The starting design is an antibody Fv modelled against an LptE family protein from Cytophagales, where it lies across several strands and an adjoining loop. All structures and outcomes here are computed predictions, untested by experiment.

Target: MTINNFTLQTAGGPANLPLDLTERLKEYYQRYTNLKVIPSGGDLVLEGAIAGYDLVAVAPTATDQAGLNRLQITVQVRFTNNKDDTKSFEQPFSFYQDFPQNQTLSQNESRLVPKILDQIILDVFNKTAADW

Starting design: VH: DVQLQESGPSLVKPSQTLSLTCSVTGDSVSSNSWSWIRKFPGNRLEYMGYVSNGGSPFYNPSLKSRISITRDTSKNQYYLDLNSVTTEDTATYYCANFGLIYWGQGTLVTVSA VL: DIVLTQSPATLSVTPGNSVSLSCRASQSVRDFLHWYQQKSHESPRLLIKYADIRESGIPSRFRGRGRGTRFRLSINSVETEDFGMYFCQQVDESPRTFGGGTKLEIK

The two are predicted to dock like this:
Amino acid sequence: MTINNFTLQTAGGPANLPLDLTERLKEYYQRYTNLKVIPSGGDLVLEGAIAGYDLVAVAPTATDQAGLNRLQITVQVRFTNNKDDTKSFEQPFSFYQDFPQNQTLSQNESRLVPKILDQIILDVFNKTAADW
Amino acid sequence: DVQLQESGPSLVKPSQTLSLTCSVTGDSVSSNSWSWIRKFPGNRLEYMGYVSNGGSPFYNPSLKSRISITRDTSKNQYYLDLNSVTTEDTATYYCANFGLIYWGQGTLVTVSA
Amino acid sequence: DIVLTQSPATLSVTPGNSVSLSCRASQSVRDFLHWYQQKSHESPRLLIKYADIRESGIPSRFRGRGRGTRFRLSINSVETEDFGMYFCQQVDESPRTFGGGTKLEIK
């Protein structure tokens, strides 16, 4: 399996986010599969981009509930199975974490980004592994 | 600041290969993924495909037998080749980044005898 | 391929009035739908990403909404610079596909 470096395709987000995602993906596949992760020429190829890094306000559902900020990360993923192209796909994956509007992104980013990436990685893994 | 510019012939004869170049400045061709899109007369847009930062192409299945997207990292350019063109391939061709945030100006290519 | 149907094909409006443009998908695209503007002799410009998130630098009079198969782009108090073509694009499934466009023109 080859996991190519992810790129940054959005204006926002930490500069190291694509590398962080790439390394977390490599570690996940090494830990939870018998696949060998190799630099190039793998029968399975995983690659993509950080397609969104967005901070949005979330209106409360009730008047007595504090408003939230939402950090949303979107990752576009291309998976190529060179031995069986019917299992190849390209699609986005996104996840978010909310935090109180009285807090800043900088106060929460180091805590929330790993949680968001962990869920995205799980979703990507489950999609790639659906027919194993 | 990322800038893209298409270059190539404005007229191609039927059955020939349409070949276009996209020159990229402000980013490295090898560090990102790059797309080709075309706009037909009548304002219909078609996503043609891209080349990944690892050099692997993706092609719209409607074009797969005729299309090639390649790159030259030393010139910081990527390319579109479309084989066996017909008058139905007459369109304005755009290069763009993968996220379709940065676009070239577009180049009109007419396929005519 | 996912087909996106935009309506109306042409929308005539007096500047200062508000409009809503429709995009319908042949199957769910979740919220993975973008909106682009293209003025005459210009390249397309991303307005709204992921159904309802404005791209940086886009005026607040542009608002997106929708999920699944039905999406709308609203323009409150249309300005003279807003006339042109508007396209929706789905990015949930390959190949990415565009709608047929809505022309916004002066009444």
């Amino acid at each position: 399996m080859t996991i190519n470096n992810f790129t940054l395709q959005t204006a926002g987000g930490p500069a190291n986010l694509p590398l962080d995602l790439t390394e977390r993906l490599k570690e996940y596949y090494q830990r939870y599969t018998n696949l060998k992760v190799i630099p190039s020429g793998g029968d399975l190829v995983l690659e993509g981009a950080i397609a969104g890094y967005d901070l949005v306000a979330v209106a409360p559902t009730a008047t007595d509930q504090a408003g939230l900020n939402r950090l949303q990360i979107t990752v576009q993923v291309r998976f190529t199975n060179n031995k069986d192209d019917t299992k190849s796909f390209e699609q986005p994956f996104s996840f978010y974490q909310d935090f109180p509007q009285n807090q800043t992104l900088s106060q929460n980013e180091s805590r929330l980004v790993p949680k968001i990436l962990d869920q995205i990685i799980l979703d990507v893994f489950n999609k790639t592994a659906a027919d194993w | 600041d990322v800038q893209l510019q298409e270059s190539g012939p404005s007229l191609v004869k039927p059955s020939q290969t349409l070949s276009l170049t996209c020159s990229v400045t402000g980013d490295s061709v090898s560090s990102n993924s790059w797309s080709w899109i075309r706009k037909f007369p009548g304002n219909r847009l078609e996503y043609m495909g891209y080349v990944s930062n690892g050099g692997s192409p993706f092609y719209n299945p409607s074009l797969k037998s005729r299309i090639s997207i390649t790159r030259d990292t030393s010139k910081n350019q990527y390319y579109l080749d479309l084989n066996s063109v017909t008058t139905e391939d007459t369109a304005t061709y755009y290069c763009a980044n993968f996220g379709l945030i940065y676009w070239g100006q577009g180049t009109l290519v007419t396929v005519s005898a | 391929d996912i087909v996106l149907t935009q309506s109306p094909a042409t929308l005539s409006v007096t500047p200062g009035n508000s409009v809503s443009l429709s995009c319908r998908a042949s199957q769910s695209v979740r919220d993975f739908l973008h909106w682009y503007q293209q003025k005459s002799h210009e390249s397309p410009r991303l307005l709204i990403k992921y159904a309802d998130i404005r791209e940086s630098g886009i005026p607040s009079r542009f608002r997106g909404r929708g999920r699944g198969t039905r999406f709308r782009l609203s323009i409150n108090s249309v300005e003279t610079e807003d006339f042109g073509m508007y396209f929706c694009q789905q990015v949930d499934e390959s190949p990415r596909t565009f709608g047929g466009g809505t022309k916004l023109e002066i009444k």

Numbering is sequential along each chain, and residues without a VH or VL label belong to the target. VH Asn32 hydrogen-bonds to Gln9 in the loop, while VH Phe98 packs against Gln9 and Gln76. VH Tyr50, VL Ser94 and VL Arg96 converge on Glu90. VL Phe32 rests on Pro92, VL Ile53 covers Asp54 and Val56, and VL Lys49 forms a salt bridge with Asp54. Each variant is compared with the baseline, the best design up to that point.

The first variant, VL Asp92→Tyr, replaces a CDR-L3 residue that grazes Glu90, Gln91 and Pro92. The modelled interaction is essentially unchanged, and the edit is dropped. The tyrosine is just as peripheral, and VH Ser52 loses its hydrogen bond to Glu47.

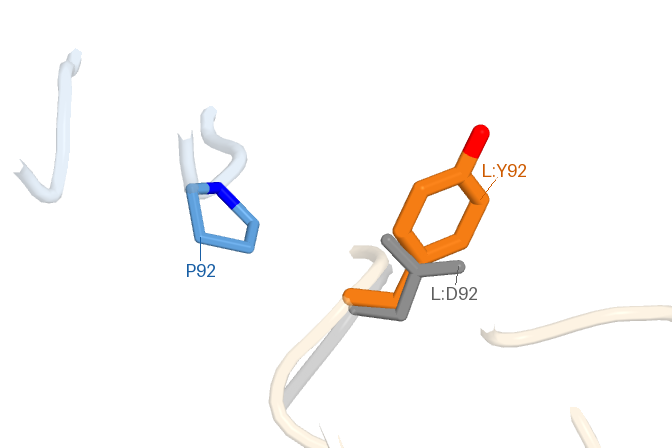
VL Asp92→Tyr beside Pro92, with the old side chain gray, the new one orange and target residues blue. Dashes in these pictures mark polar contacts in a single prediction; the text follows the consensus of the predictions, so the two can differ.

VH Ser33→Trp alters a CDR-H1 residue that only brushes Gln9. The modelled interaction gets stronger, and this variant becomes the baseline. The indole packs against Gln9, Glu47 and Gly48. Because glycine has no side chain, it probably leaves room for a broad ring to lie against the strand, which serine is too short to reach.

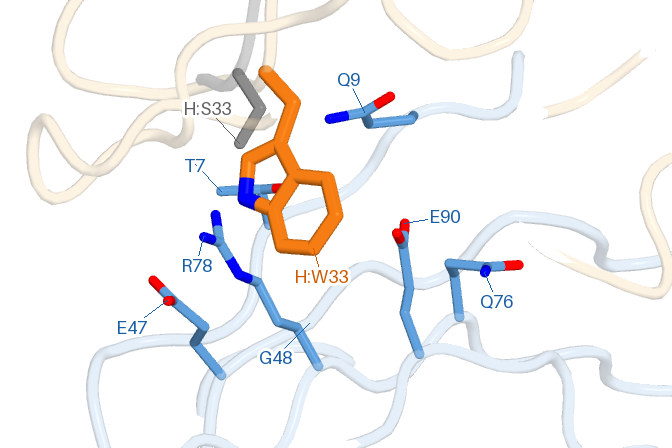
VH Ser33→Trp near Gln9, Glu47 and Gly48.

In CDR-H2, VH Phe58→Tyr adds a hydroxyl to a ring in marginal contact with Arg78 and Glu90. This makes no appreciable difference to the modelled interaction, so phenylalanine stays. The hydroxyl finds no steady target partner, although VL Arg96 regains a salt bridge to Glu90.

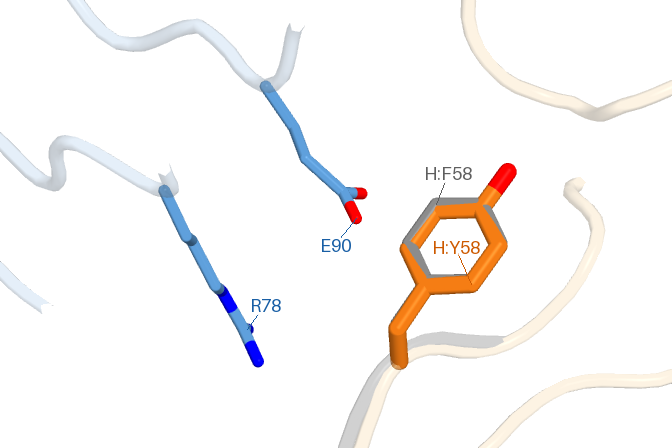
VH Phe58→Tyr with Arg78 and Glu90.

VL Asp92→Tyr is next made alongside VH Trp33, where the aspartate skims Gln91 and Pro92. The modelled interaction holds level, and the edit is set aside. The ring still makes only glancing contact.

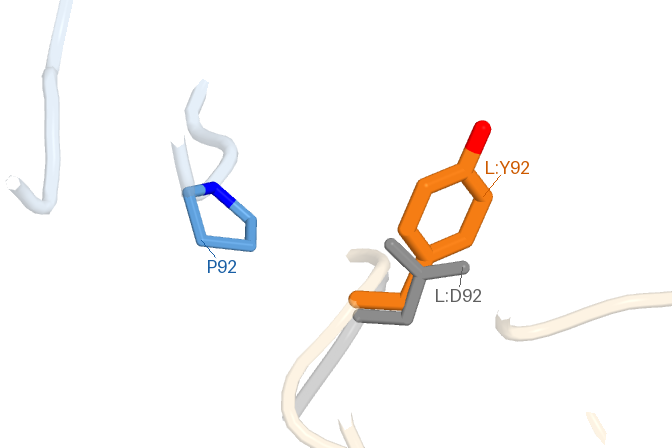
VL Asp92→Tyr beside Pro92.

Another variant pairs VH Trp33→Ser with VH Phe98→Lys. The tryptophan lies on Gln9, Glu47 and Gly48, and the CDR-H3 phenylalanine on Gln9 and Gln76. The modelled interaction gets much weaker, and both edits are rejected. The lysine packs on Gln9 and forms a salt bridge with Glu90 but leaves Gln76, while the serine hardly reaches Gln9. The new charge pair apparently cannot compensate for the lost aromatic packing.

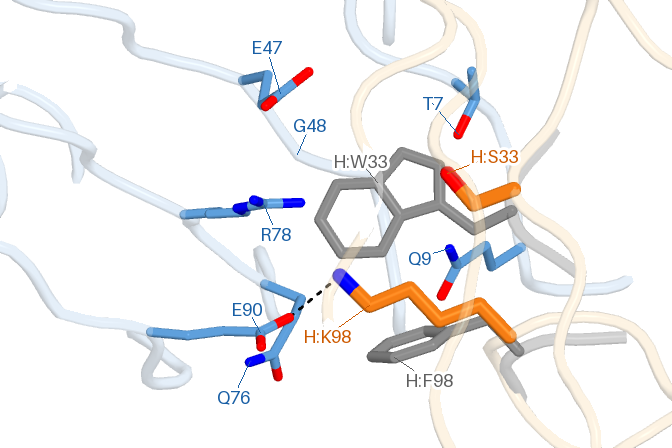
VH Trp33→Ser and VH Phe98→Lys among Gln9, Glu47, Gly48, Gln76 and Glu90.

VH Phe58→Arg and VL Ser94→Pro together replace a ring skirting Arg78 and Glu90 and a serine hydrogen-bonded to Glu90. A stronger modelled interaction results, and both enter the baseline. The arginine hydrogen-bonds to Thr80 and packs against Arg78 despite their like charges, and the proline packs on Glu90. Arg78 also gains a hydrogen bond from VH Tyr50 and loses one to the VH Pro57 backbone. Stacking of the flat guanidinium groups or a stiffer CDR-L3 could help, but neither edit is tested alone.

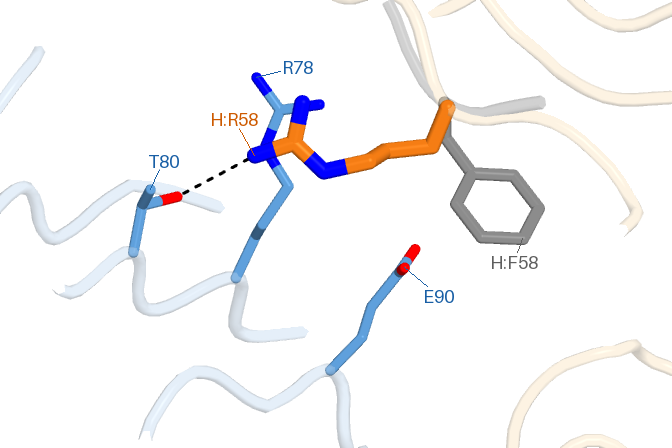
VH Phe58→Arg with Arg78, Thr80 and Glu90.

VH Trp33→Ser is then combined with VL Tyr50→His. Here the tryptophan covers Glu47 and Gly48, while the CDR-L2 tyrosine packs on Thr74 and hydrogen-bonds to the Ala51 backbone. The modelled interaction weakens sharply, so neither edit is kept. The shorter histidine retains Thr74 but loses the hydrogen bond, and the serine gives up the strand packing. Removing the tryptophan probably explains part of the loss, leaving the histidine's share uncertain.

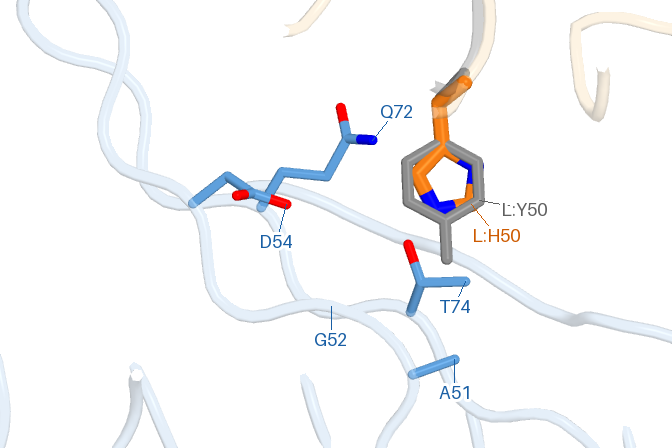
VL Tyr50→His near Ala51 and Thr74.

VH Asn32→Ser with VL Asp92→Tyr changes an asparagine that packs and hydrogen-bonds with Gln9, and an aspartate at the fringe of Glu90, Gln91 and Pro92. Little changes in the modelled interaction, and the baseline stands. The tyrosine now packs on Gln91 and Pro92, and VH Trp33 on Gln9. However, the serine loses the bond to Gln9, and VL Arg30 its bond to the Pro92 backbone, so gains and losses may cancel.

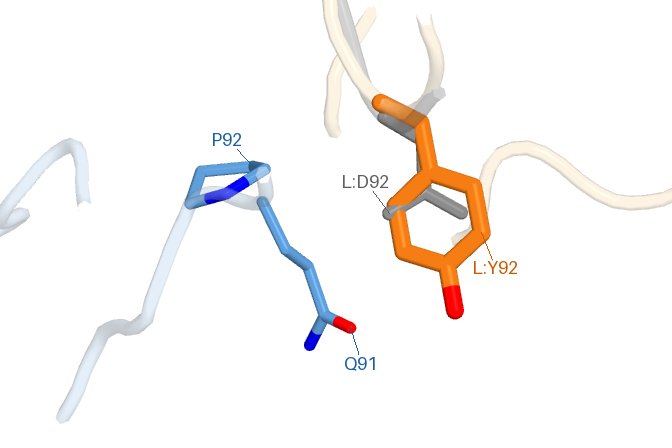
VL Asp92→Tyr with Gln91 and Pro92.

Within CDR-H1, VH Ser31→Val and VH Asn32→Ser replace a light contact with Thr7 and the asparagine's hold on Gln9. The modelled interaction stays about the same, and the pair is not retained. Both new residues meet the loop only loosely. VH Trp33 leaves Glu47 but gains a backbone hydrogen bond to Gln9, perhaps standing in for the asparagine.

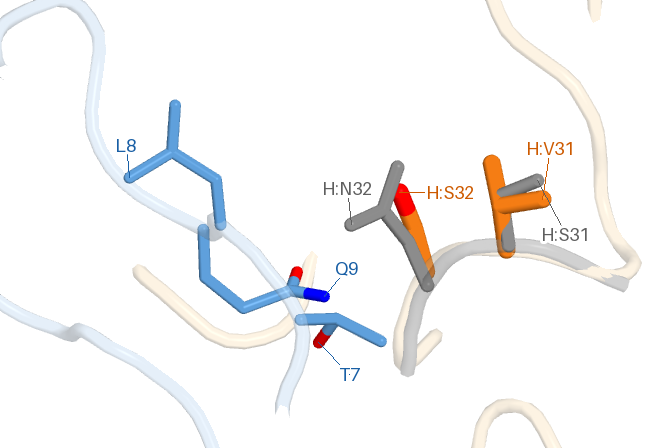
VH Ser31→Val and VH Asn32→Ser beside Thr7, Leu8 and Gln9.

VL Asp92→Tyr is made alone on this baseline, where the aspartate sits loosely by Glu90, Gln91 and Pro92. The modelled interaction is neither clearly stronger nor weaker, and the aspartate remains. New packing on Gln91 and Pro92 may be offset by the hydrogen bonds lost from VH Asn32 to Gln9 and from VL Arg30 to Pro92.

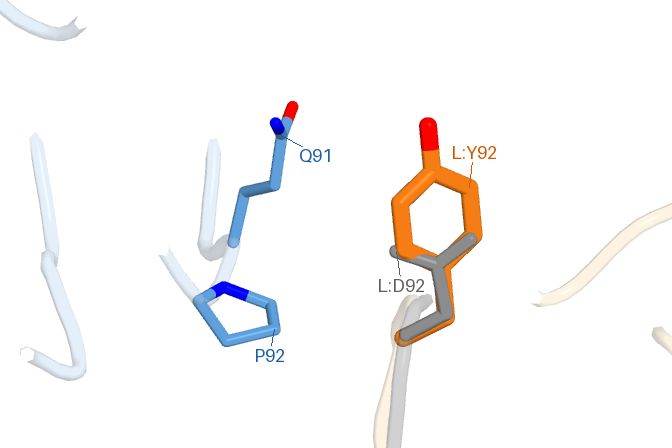
VL Asp92→Tyr against Gln91 and Pro92.

The next variant combines VH Ser31→Val, VH Asn32→Ser, VH Gly54→Asn and VL Asp92→Tyr. Beforehand, the serine grazes Thr7, the asparagine bonds to Gln9, the glycine has no steady contact, and the aspartate skirts Glu90 through Pro92. The modelled interaction strengthens, and all four edits are carried forward.

The backbones of VH Val31 and VH Trp33 now hydrogen-bond to Gln9, and the indole trades Glu47 for Gln9 and Ala49. VL Tyr92 packs on Gln91 and Pro92, VH Ser32 and VH Asn54 make only faint contacts, and VH Tyr50 leaves Arg78. A better-seated CDR-H1 may explain the gain. Only the glycine edit is new, but the other three are never tested as a trio, so it cannot take the credit.

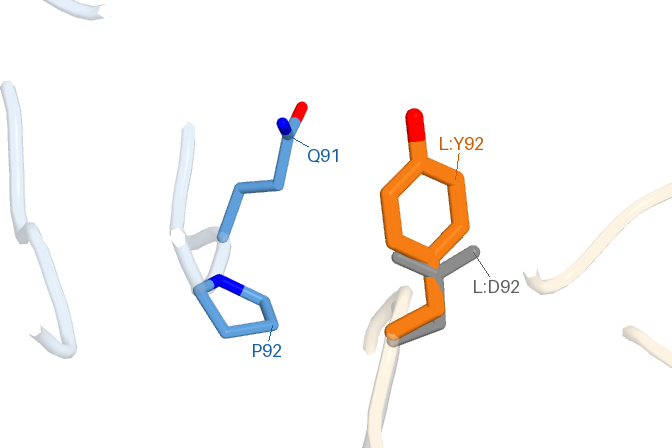
VL Asp92→Tyr next to Gln91 and Pro92.

VH Phe98→Leu and VL Arg96→Ile replace a ring packed on Gln76 and an arginine that now lacks a steady target contact. The modelled interaction becomes far weaker, and both are discarded. The leucine leaves Gln76, and the isoleucine makes no steady contact either. VH Val31 and VH Trp33 lose their backbone bonds to Gln9, although VH Ser32 gains a hydrogen bond there. Either original residue might help position the neighbouring loops.

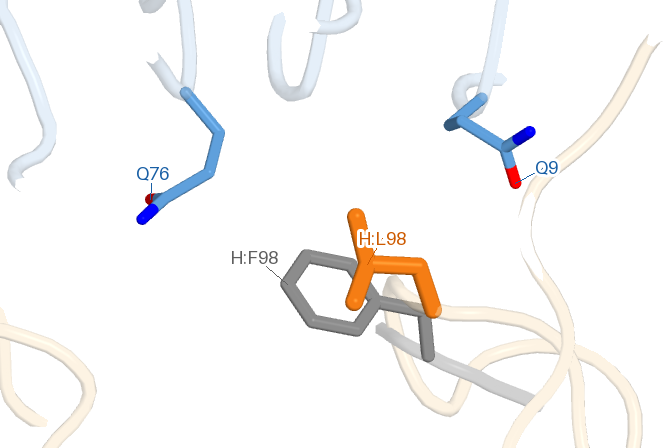
VH Phe98→Leu with Gln9 and Gln76.

VH Asn53→Thr, VL Phe32→Met, VL Ile53→Gly and VL Tyr92→Ser are made together. The asparagine brushes Thr7, the phenylalanine covers Pro92, Phe93 and Ser94, the isoleucine meets Asp54 and Val56, and the tyrosine lies on Gln91 and Pro92. The modelled interaction is much weaker, and the baseline is kept. The variant cannot be placed reliably, so its contacts are unknown. Stripping away so much VL packing surface is a plausible cause.

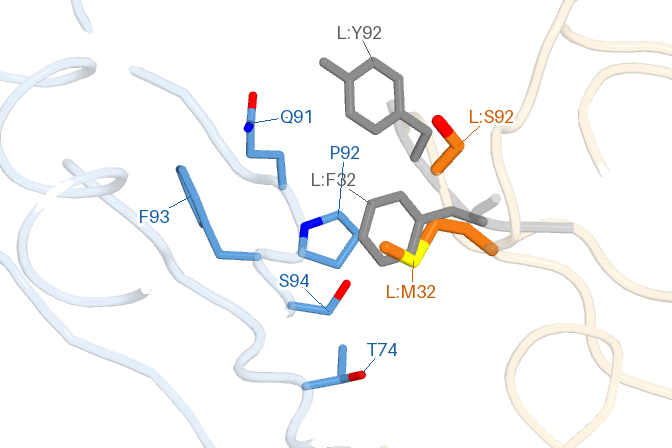
VL Phe32→Met and VL Tyr92→Ser near Gln91, Pro92, Phe93 and Ser94.

A further variant carries VH Trp33→Thr, VH Phe98→His, VL Ile53→His and VL Arg96→His. The tryptophan spans Gln9, Gly48, Ala49 and Arg78, the phenylalanine meets Gln76, the isoleucine covers Asp54 and Val56, and the arginine has no steady partner. The modelled interaction weakens greatly, and none is adopted. No dependable binding arrangement emerges. Putting polar side chains at the hydrophobic packing positions probably contributes, though the individual effects cannot be separated.

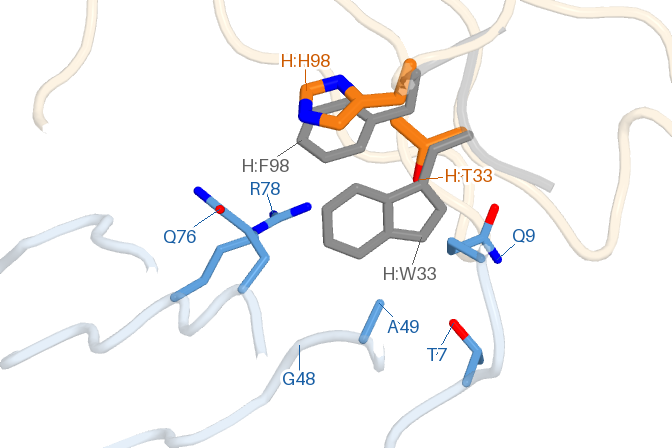
VH Trp33→Thr and VH Phe98→His, overlaid on the baseline's pose, near Gln9, Gly48, Ala49, Gln76 and Arg78.

The best design carries VH Ser31→Val, Asn32→Ser, Ser33→Trp, Gly54→Asn and Phe58→Arg, with VL Asp92→Tyr and Ser94→Pro. Its modelled interaction is far stronger than the starting design's, and its interface is predicted with confidence.

Best design: VH: DVQLQESGPSLVKPSQTLSLTCSVTGDSVSVSWWSWIRKFPGNRLEYMGYVSNNGSPRYNPSLKSRISITRDTSKNQYYLDLNSVTTEDTATYYCANFGLIYWGQGTLVTVSA VL: DIVLTQSPATLSVTPGNSVSLSCRASQSVRDFLHWYQQKSHESPRLLIKYADIRESGIPSRFRGRGRGTRFRLSINSVETEDFGMYFCQQVYEPPRTFGGGTKLEIK

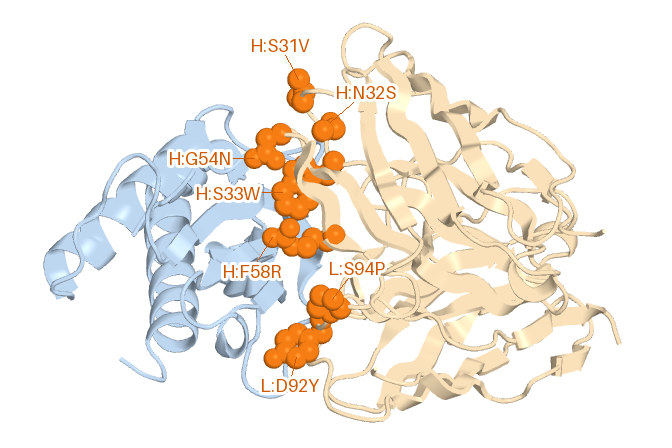
The whole complex, with the target pale blue, the binder pale orange and side chains that differ from the start as orange spheres.

For this target, the predictions favor broad packing across the strands and backbone hydrogen bonds from CDR-H1 to Gln9. The clearest preference is for tryptophan at VH 33, over Gly48 and Ala49. They also favor keeping VH Phe98 on Gln76, VL Tyr50 on Thr74, VL Phe32 on Pro92 through Ser94, and VL Ile53 on Asp54 and Val56, although these are only changed in combination.

Around them, the best design sets VL Lys49 against Asp54 and VH Tyr50 against Glu90. Arginine at VH 58 and proline at VL 94 are favored as a pair, whereas tyrosine at VL 92 offers no clear gain alone. The predictions argue against shrinking the main packing residues or trading their rings for polar or charged groups, even when a new salt bridge forms.